The starting design is a 67-residue minibinder that rests helix 3, helix 4 and the loop between them against strands and loops of its target, a DUF1801 domain-containing protein from Bacteroidota.

Target: MVSIKSKEIEDYVNGLTDLQKELVLAIRDAVLSADERIQESIKWSSIAFFNKKNICGFRVAKAHVTLLFMEGASLSDTYNILQGNGAKARIYKLTNVSEINSKALAELVNESLDKGM

Starting design: ESIRERMIEEMEKVLEEVRKEDPDLAKRAEKALEKVKNGENRKEMEEFAKRFADESLELVDLWLEYQ

Structure prediction before any mutation:
Amino acid sequence: MVSIKSKEIEDYVNGLTDLQKELVLAIRDAVLSADERIQESIKWSSIAFFNKKNICGFRVAKAHVTLLFMEGASLSDTYNILQGNGAKARIYKLTNVSEINSKALAELVNESLDKGM
Amino acid sequence: ESIRERMIEEMEKVLEEVRKEDPDLAKRAEKALEKVKNGENRKEMEEFAKRFADESLELVDLWLEYQ
């Protein structure tokens, strides 16, 4: 579990329900563990993950969590976890921790970094 | 015709769908849309696009182009 070093992130997480927190922390751990260059901050009222540019960010709903990849259409997504037909944006939608594919997330994050994000 | 005008049109389409499923959320989102219509509210545009990304990735794409 990657520690939280920012009060801003800690306050955000503490405002989540148990279900939301479980999903958010598990996904966050997978994303941050993919590469040490990934940074996090609160952007637009949720956690965003970035290096040079935003790579992905959360949308948290009552019964699910969405990880929005703003340039997701450019990613290979060899595990086929992304959804959507937008020109650029894609989403990874999760309702429980068992659905999390950490290898797929690492692939998406690593490819984003390789493309200069 | 402008990116802003297209965003407002897409926000309206999203609200129409949200009203069918969650009228209370739609009421709150209508207030956000009114703010966007009445001024340049980049934070409101982004919050709306991010909040409703599940409903419209077109809105997210438009927001990315607009900023």
């Amino acid at each position: 579990m990657v520690s939280i070093k920012s009060k801003e992130i800690e306050d955000y997480v503490n405002g989540l329900t148990d279900l939301q927190k479980e999903l958010v922390l598990a996904i966050r751990d997978a994303v941050l563990s993919a590469d040490e260059r990934i940074q996090e901050s609160i952007k637009w009222s949720s956690i965003a993950f970035f290096n040079k540019k935003n790579i992905c960010g959360f949308r948290v709903a009552k019964a699910h969590v969405t990880l929005l990849f703003m340039e997701g259409a450019s990613l290979s997504d060899t595990y086929n976890i992304l959804q959507g037909n937008g020109a650029k944006a894609r989403i990874y939608k999760l309702t429980n921790v068992s659905e999390i594919n950490s290898k797929a997330l690492a692939e998406l994050v690593n490819e984003s970094l390789d493309k200069g994000m | 015709e402008s990116i802003r005008e297209r965003m407002i049109e897409e926000m309206e389409k999203v609200l129409e769908e949200v009203r069918k499923e969650d009228p209370d959320l739609a009421k709150r989102a209508e207030k956000a849309l009114e703010k966007v219509k009445n001024g340049e509210n980049r934070k409101e545009m982004e919050e709306f696009a991010k909040r409703f990304a599940d409903e419209s990735l077109e809105l997210v794409d438009l927001w990315l182009e607009y900023q």

Helix 3 lies against target Trp44, the connecting loop crosses the strands bearing target Arg59 and Leu68, and helix 4 meets target Met70 and the loop from Gly84 to Ala89. All structures and outcomes here are computed, with no experimental confirmation.

## Candidate 1

Binder Asp61, in helix 4, hydrogen-bonds to the backbone of target Ala87, Lys88 and Ala89. Does D61E help or harm predicted binding?

It harms it. No reliable pose emerges; the extra methylene may spoil the carboxylate's fit against that loop.

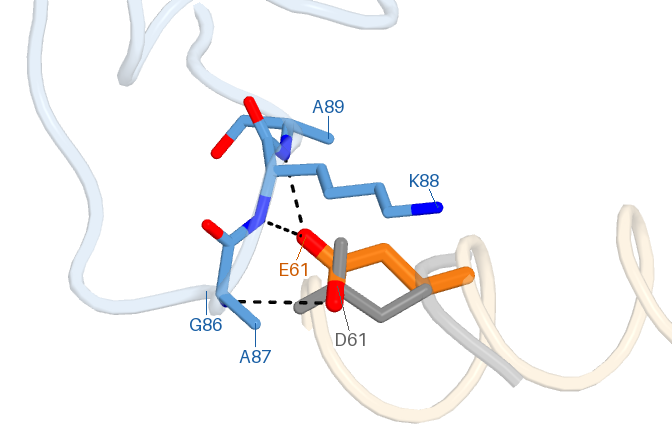
D61E beside target Gly86 to Ala89, with the old side chain gray, the new one orange and target residues blue. The close-ups each come from a single predicted structure, whose polar contacts are dashed; a bond that most other predictions lack is treated as absent in the text.

## Candidate 2

Binder Phe52, in the connecting loop, makes no consistent target contact. Might F52W be expected to bind more poorly?

Yes, poorer binding is expected, and the binder's placement becomes uncertain. The contacts do not explain why.

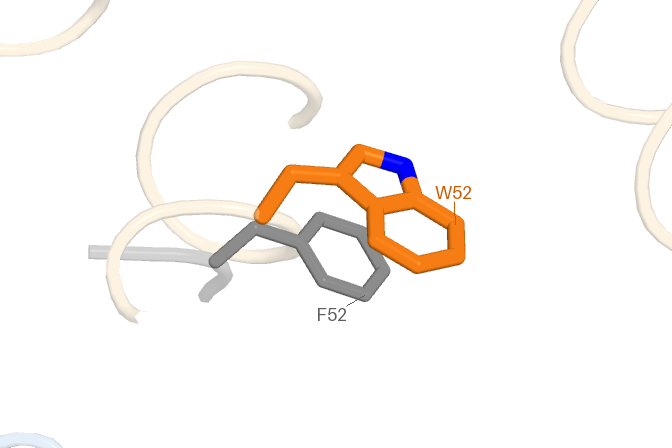
F52W, with no target residue near enough to draw.

## Candidate 3

Binder Arg51, in helix 3, makes a backbone hydrogen bond to target Arg59, with their positive charges close together. Is R51W a good idea for binding?

Neither good nor bad: predicted binding holds about steady, and the substitution is not kept. Tryptophan retains the backbone bond and removes the like charge, to no evident benefit.

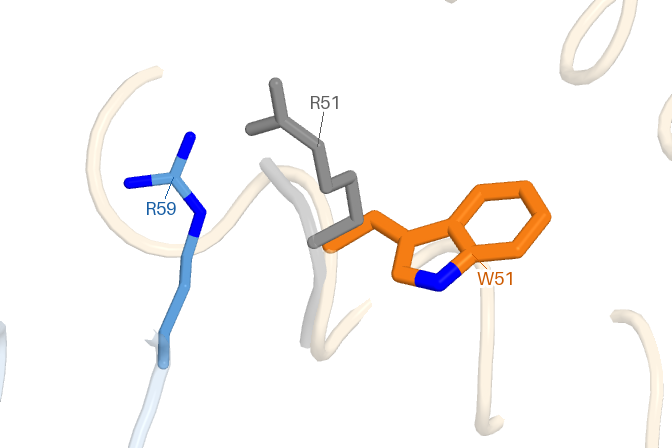
R51W beside target Arg59.

## Candidate 4

R51F replaces the same arginine next to target Arg59 with a smaller aromatic. Is it predicted to bind less well than the best design so far?

Yes, less well, and without a dependable pose. Why tryptophan is tolerated and phenylalanine is not remains unexplained.

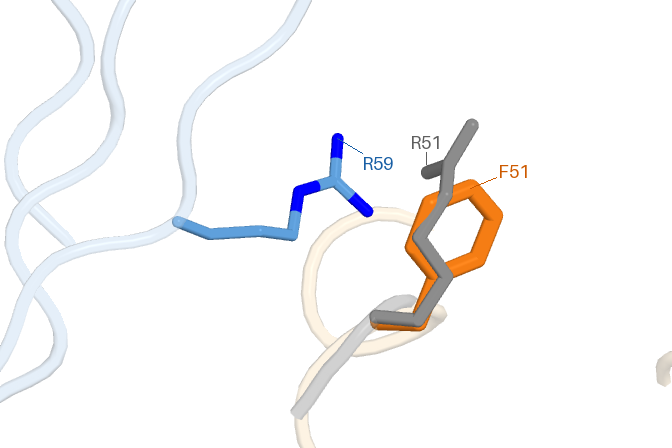
R51F beside target Arg59.

## Candidate 5

R51A/W63H shortens that arginine and replaces binder Trp63, which lies against target Met70. Does the pair help or harm?

It harms predicted binding and leaves the docking uncertain. Histidine offers the methionine less hydrophobic surface, but either substitution could be responsible.

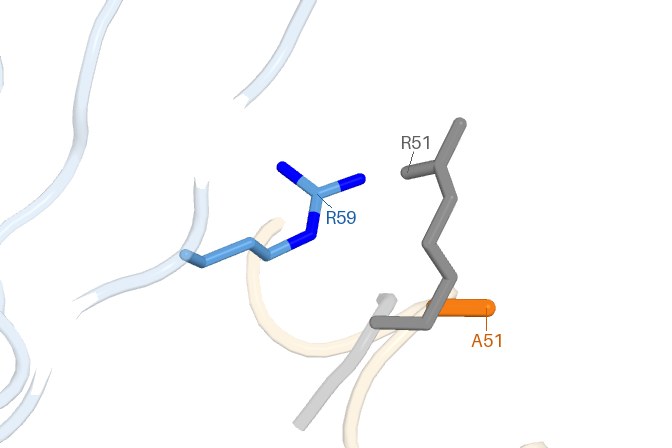
R51A beside target Arg59.

## Candidate 6

Binder Glu46 touches and hydrogen-bonds to target Trp44, while binder Leu57 contacts target Gly84 and Ala89. Should E46F/L57Y bind more poorly?

Yes, weaker binding is predicted, with no convincing pose. A lost hydrogen bond or crowding by tyrosine might contribute; the pair cannot separate them.

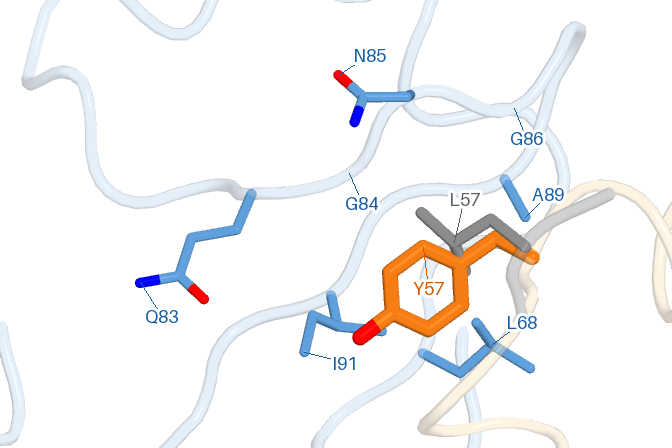
L57Y among target Leu68, Gly84, Ala89 and Ile91.

## Candidate 7

L57N puts a polar amide where the binder's leucine meets target Gly84 and Ala89. Good idea or bad?

Bad; predicted binding drops, and the pose is unsettled. Asparagine probably loses hydrophobic packing and is costly to bury without hydrogen-bond partners.

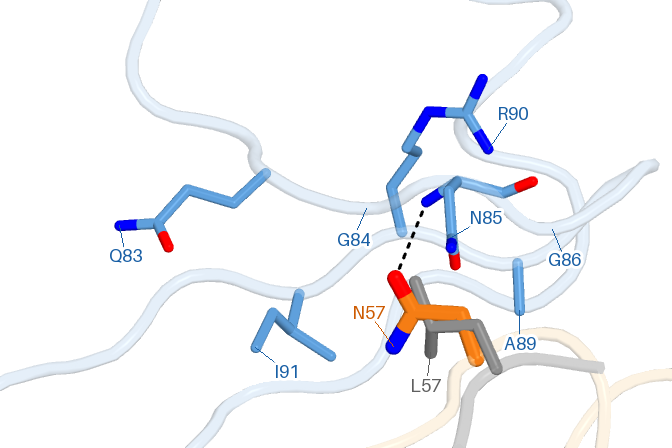
L57N near target Gly84, Ala89 and Ile91.

## Candidate 8

D61W replaces the aspartate bonded to the target backbone at Ala87 to Ala89. Is modelled binding weaker than for the best design so far?

Yes, it is weaker in the model, and no trustworthy pose results. A bulky indole presumably cannot reproduce the compact carboxylate's hydrogen bonds.

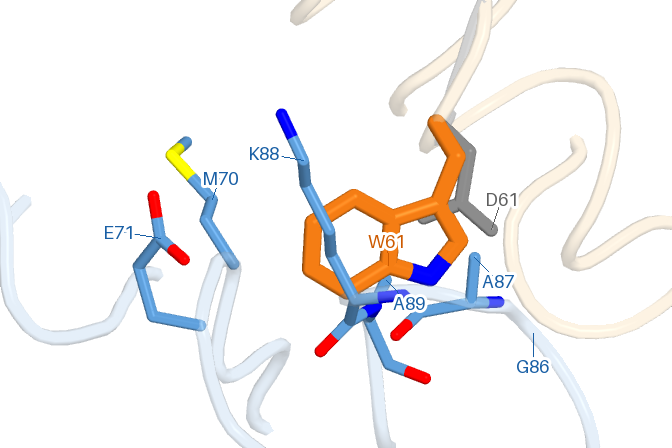
D61W laid onto the earlier design's pose, near target Met70 and Gly86 to Ala89.

## Candidate 9

Binder Asp54, in the loop, forms a salt bridge with target Arg59 and hydrogen bonds with target His64 and Thr66. Does D54T help or harm?

It harms predicted binding, so the starting design still stands. The pose is doubtful, but neutral, branched threonine likely cannot sustain this polar network.

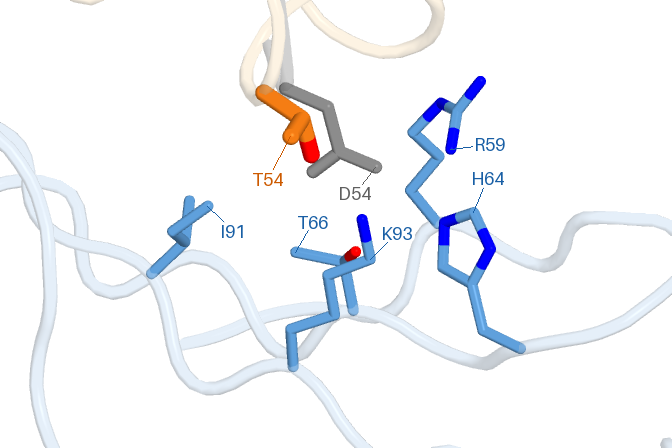
D54T laid onto the earlier design's pose, near target Arg59, His64 and Thr66.

## Candidate 10

Binder Lys50, in helix 3, leans on target Trp44. Might K50F be expected to bind more poorly?

No; it is predicted to bind better and is carried forward. Phenylalanine keeps the Trp44 contact and reaches target Leu68 and Met70, apparently filling a hydrophobic patch that suits a ring better than a charged chain. Binder Leu57 also gains target Ile91, while binder Asp61 stops packing against target Ala87.

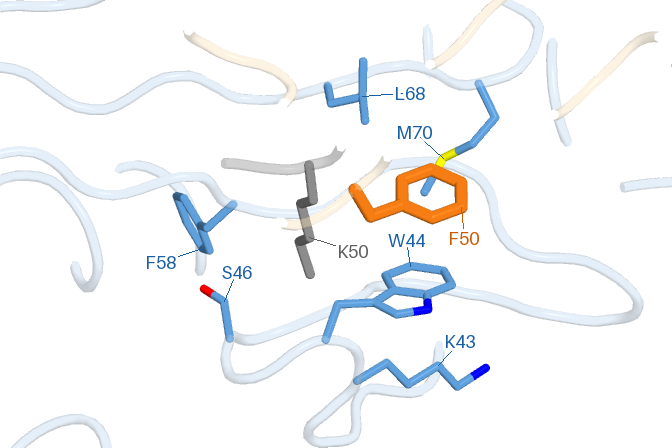
K50F among target Trp44, Leu68 and Met70.

## Candidate 11

In the K50F design, binder Glu46 still touches target Trp44. Is E46F without a partner substitution a good idea?

No; computed binding drops. Phenylalanine also touches Trp44, so the contacts give no clear reason, though losing the acidic group may matter.

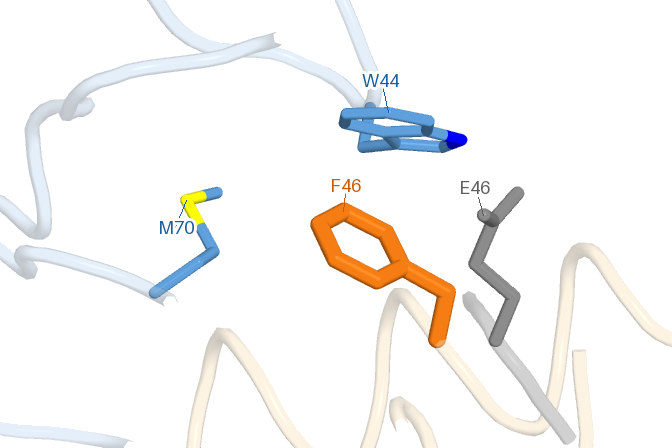
E46F near target Trp44 and Met70.

## Candidate 12

E46K reverses the charge of that same glutamate beside target Trp44. Is it predicted to bind less well than the best design so far?

Yes, far less well, and the binder cannot be placed reliably. Together with E46F, this suggests that negative charge is preferred here.

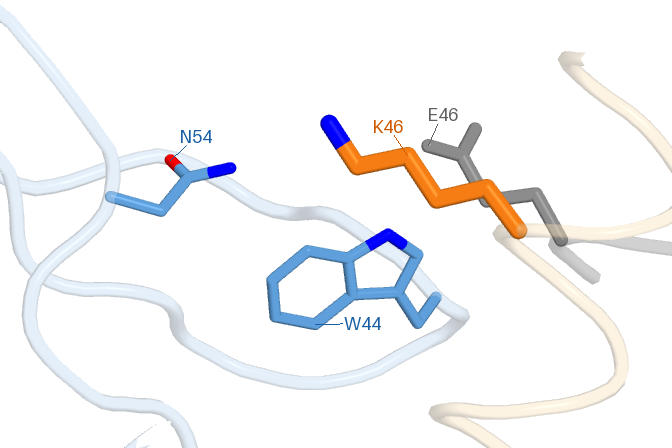
E46K near target Trp44 and Asn54.

## Candidate 13

Neighbouring binder Glu47 also rests against target Trp44. Does E47R help or harm?

It helps predicted binding and joins K50F. Arginine only grazes target Ser45, while binder Asp61 shifts its packing from target Gly86 to Lys88. These small changes do not clearly explain the gain.

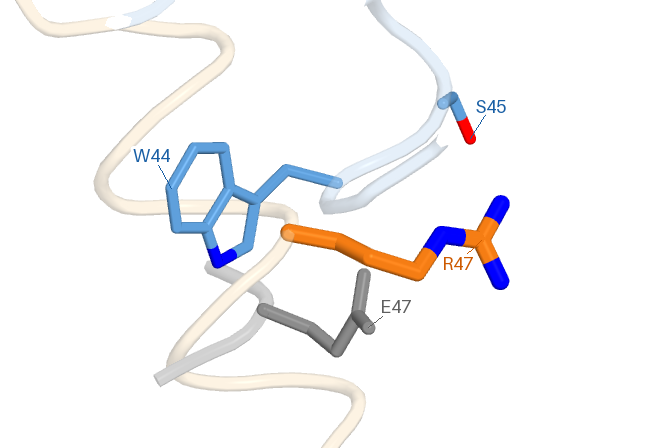
E47R near target Trp44 and Ser45.

## Candidate 14

In K50F/E47R, binder Asp61 still bonds to the target backbone at Ala87 to Ala89 and touches Lys88. Should D61E bind more poorly here?

Yes, poorer binding is expected. Glutamate keeps those bonds and touches more of the loop, but binder Val60 loses target Ala89. The longer side chain may nudge helix 4 away.

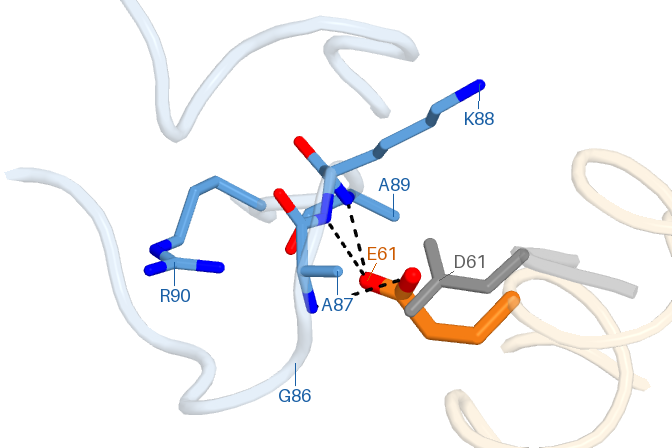
D61E beside target Gly86 to Arg90.

## Candidate 15

Binder Phe50 spans target Trp44, Leu68 and Met70. Is F50L, which stays hydrophobic, a good idea or a bad one?

A bad one; predicted binding falls sharply. Leucine reaches only Trp44, suggesting that the patch needs the ring's size and shape as well as hydrophobicity.

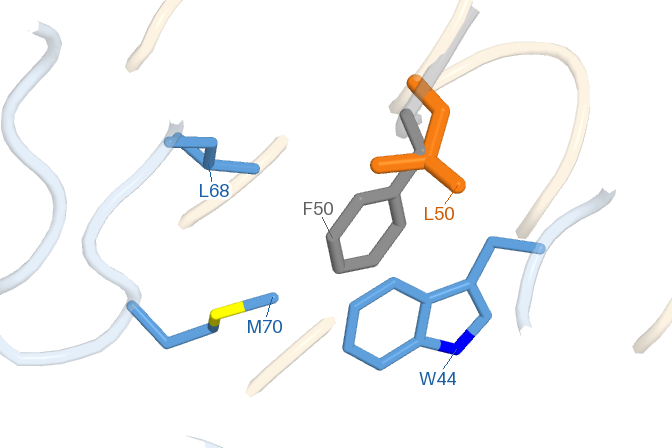
F50L with target Trp44, Leu68 and Met70.

## Candidate 16

Binder Arg47 brushes target Ser45, and binder Ala53, in the loop, just reaches target Leu68. Is R47E/A53P predicted to bind less well than the best design so far?

No, predicted binding is far better, and both substitutions are kept. The restored Glu47 touches target Trp44 and hydrogen-bonds to Ser45, while Pro53 nestles against target Arg59 and Leu68. Binder Glu55 gains a salt bridge with Arg59, binder Arg51's charge no longer crowds that residue, and binder Glu46 leaves Trp44.

This design differs from candidate 10 only by A53P, which points to proline as the source of the gain. Its ring probably adds packing and stiffens the loop in a useful shape.

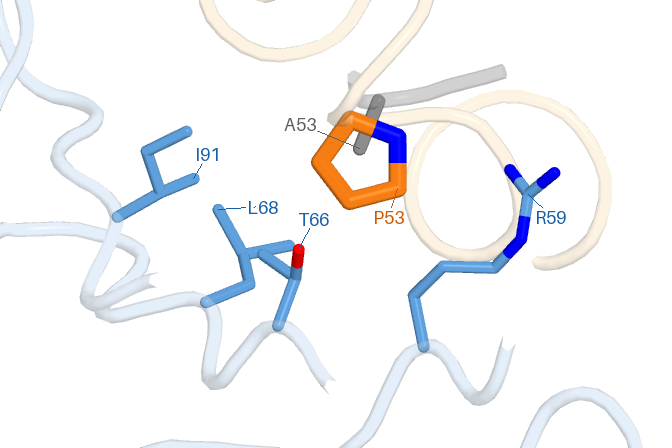
A53P among target Arg59, Thr66, Leu68 and Ile91.

## Candidate 17

In K50F/A53P, binder Asp61 touches target Ala87 and bonds to the backbone from there to Ala89. Does D61E help or harm in this setting?

It greatly harms predicted binding. Glutamate keeps the bonds and adds packing against target Gly86 and Lys88, but binder Leu64 loses target Met70. Again, the extra length seems to unseat helix 4.

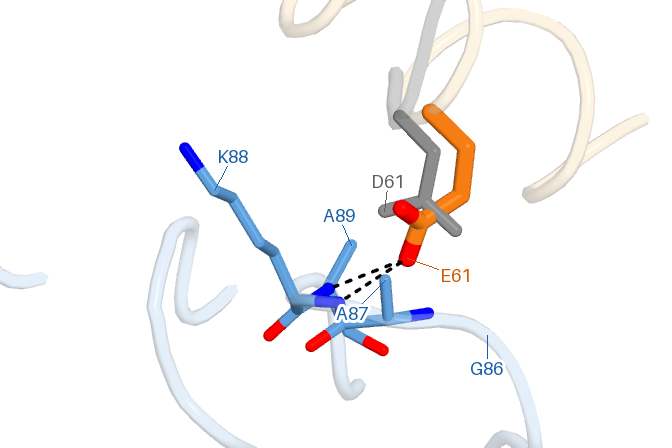
D61E beside target Gly86 to Ala89.

## What the target wants

The best design overall is candidate 16, K50F/A53P, with a confidently modelled interface and far better predicted binding than the start.

Final design: ESIRERMIEEMEKVLEEVRKEDPDLAKRAEKALEKVKNGENRKEMEEFAFRFPDESLELVDLWLEYQ

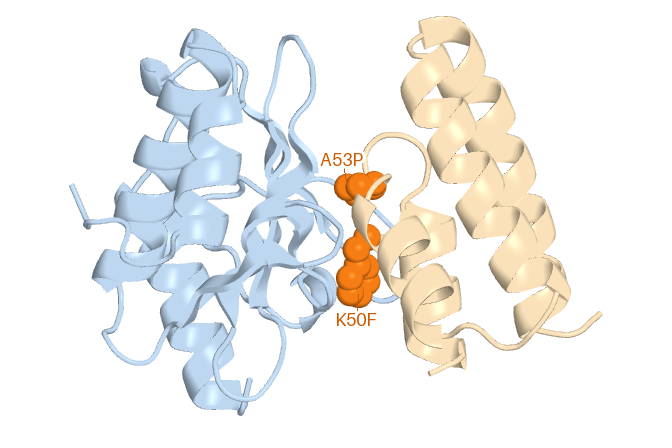
The final complex, with the target pale blue, the binder pale orange and the K50F/A53P side chains as orange spheres.

The predictions favor an aromatic ring at binder position 50, spanning target Trp44, Leu68 and Met70, and proline at 53 against target Arg59 and Leu68. Acidic loop residues supply polar contacts: binder Asp54 with target His64 and Thr66, and binder Glu55 with target Arg59. On helix 4, hydrophobic Leu57, Val60 and Leu64 provide packing, while the short carboxylate of Asp61 holds the target backbone at Ala87 to Ala89.

On the binder, the predictions argue against lengthening or enlarging Asp61, shrinking Phe50 to leucine, putting asparagine at 57 or threonine at 54, enlarging Phe52, and removing or especially reversing the charge at 46. Position 47 accommodates glutamate or arginine, and position 51 tolerates tryptophan but not phenylalanine. Extra contacts from one side chain need not help when its neighbours lose theirs.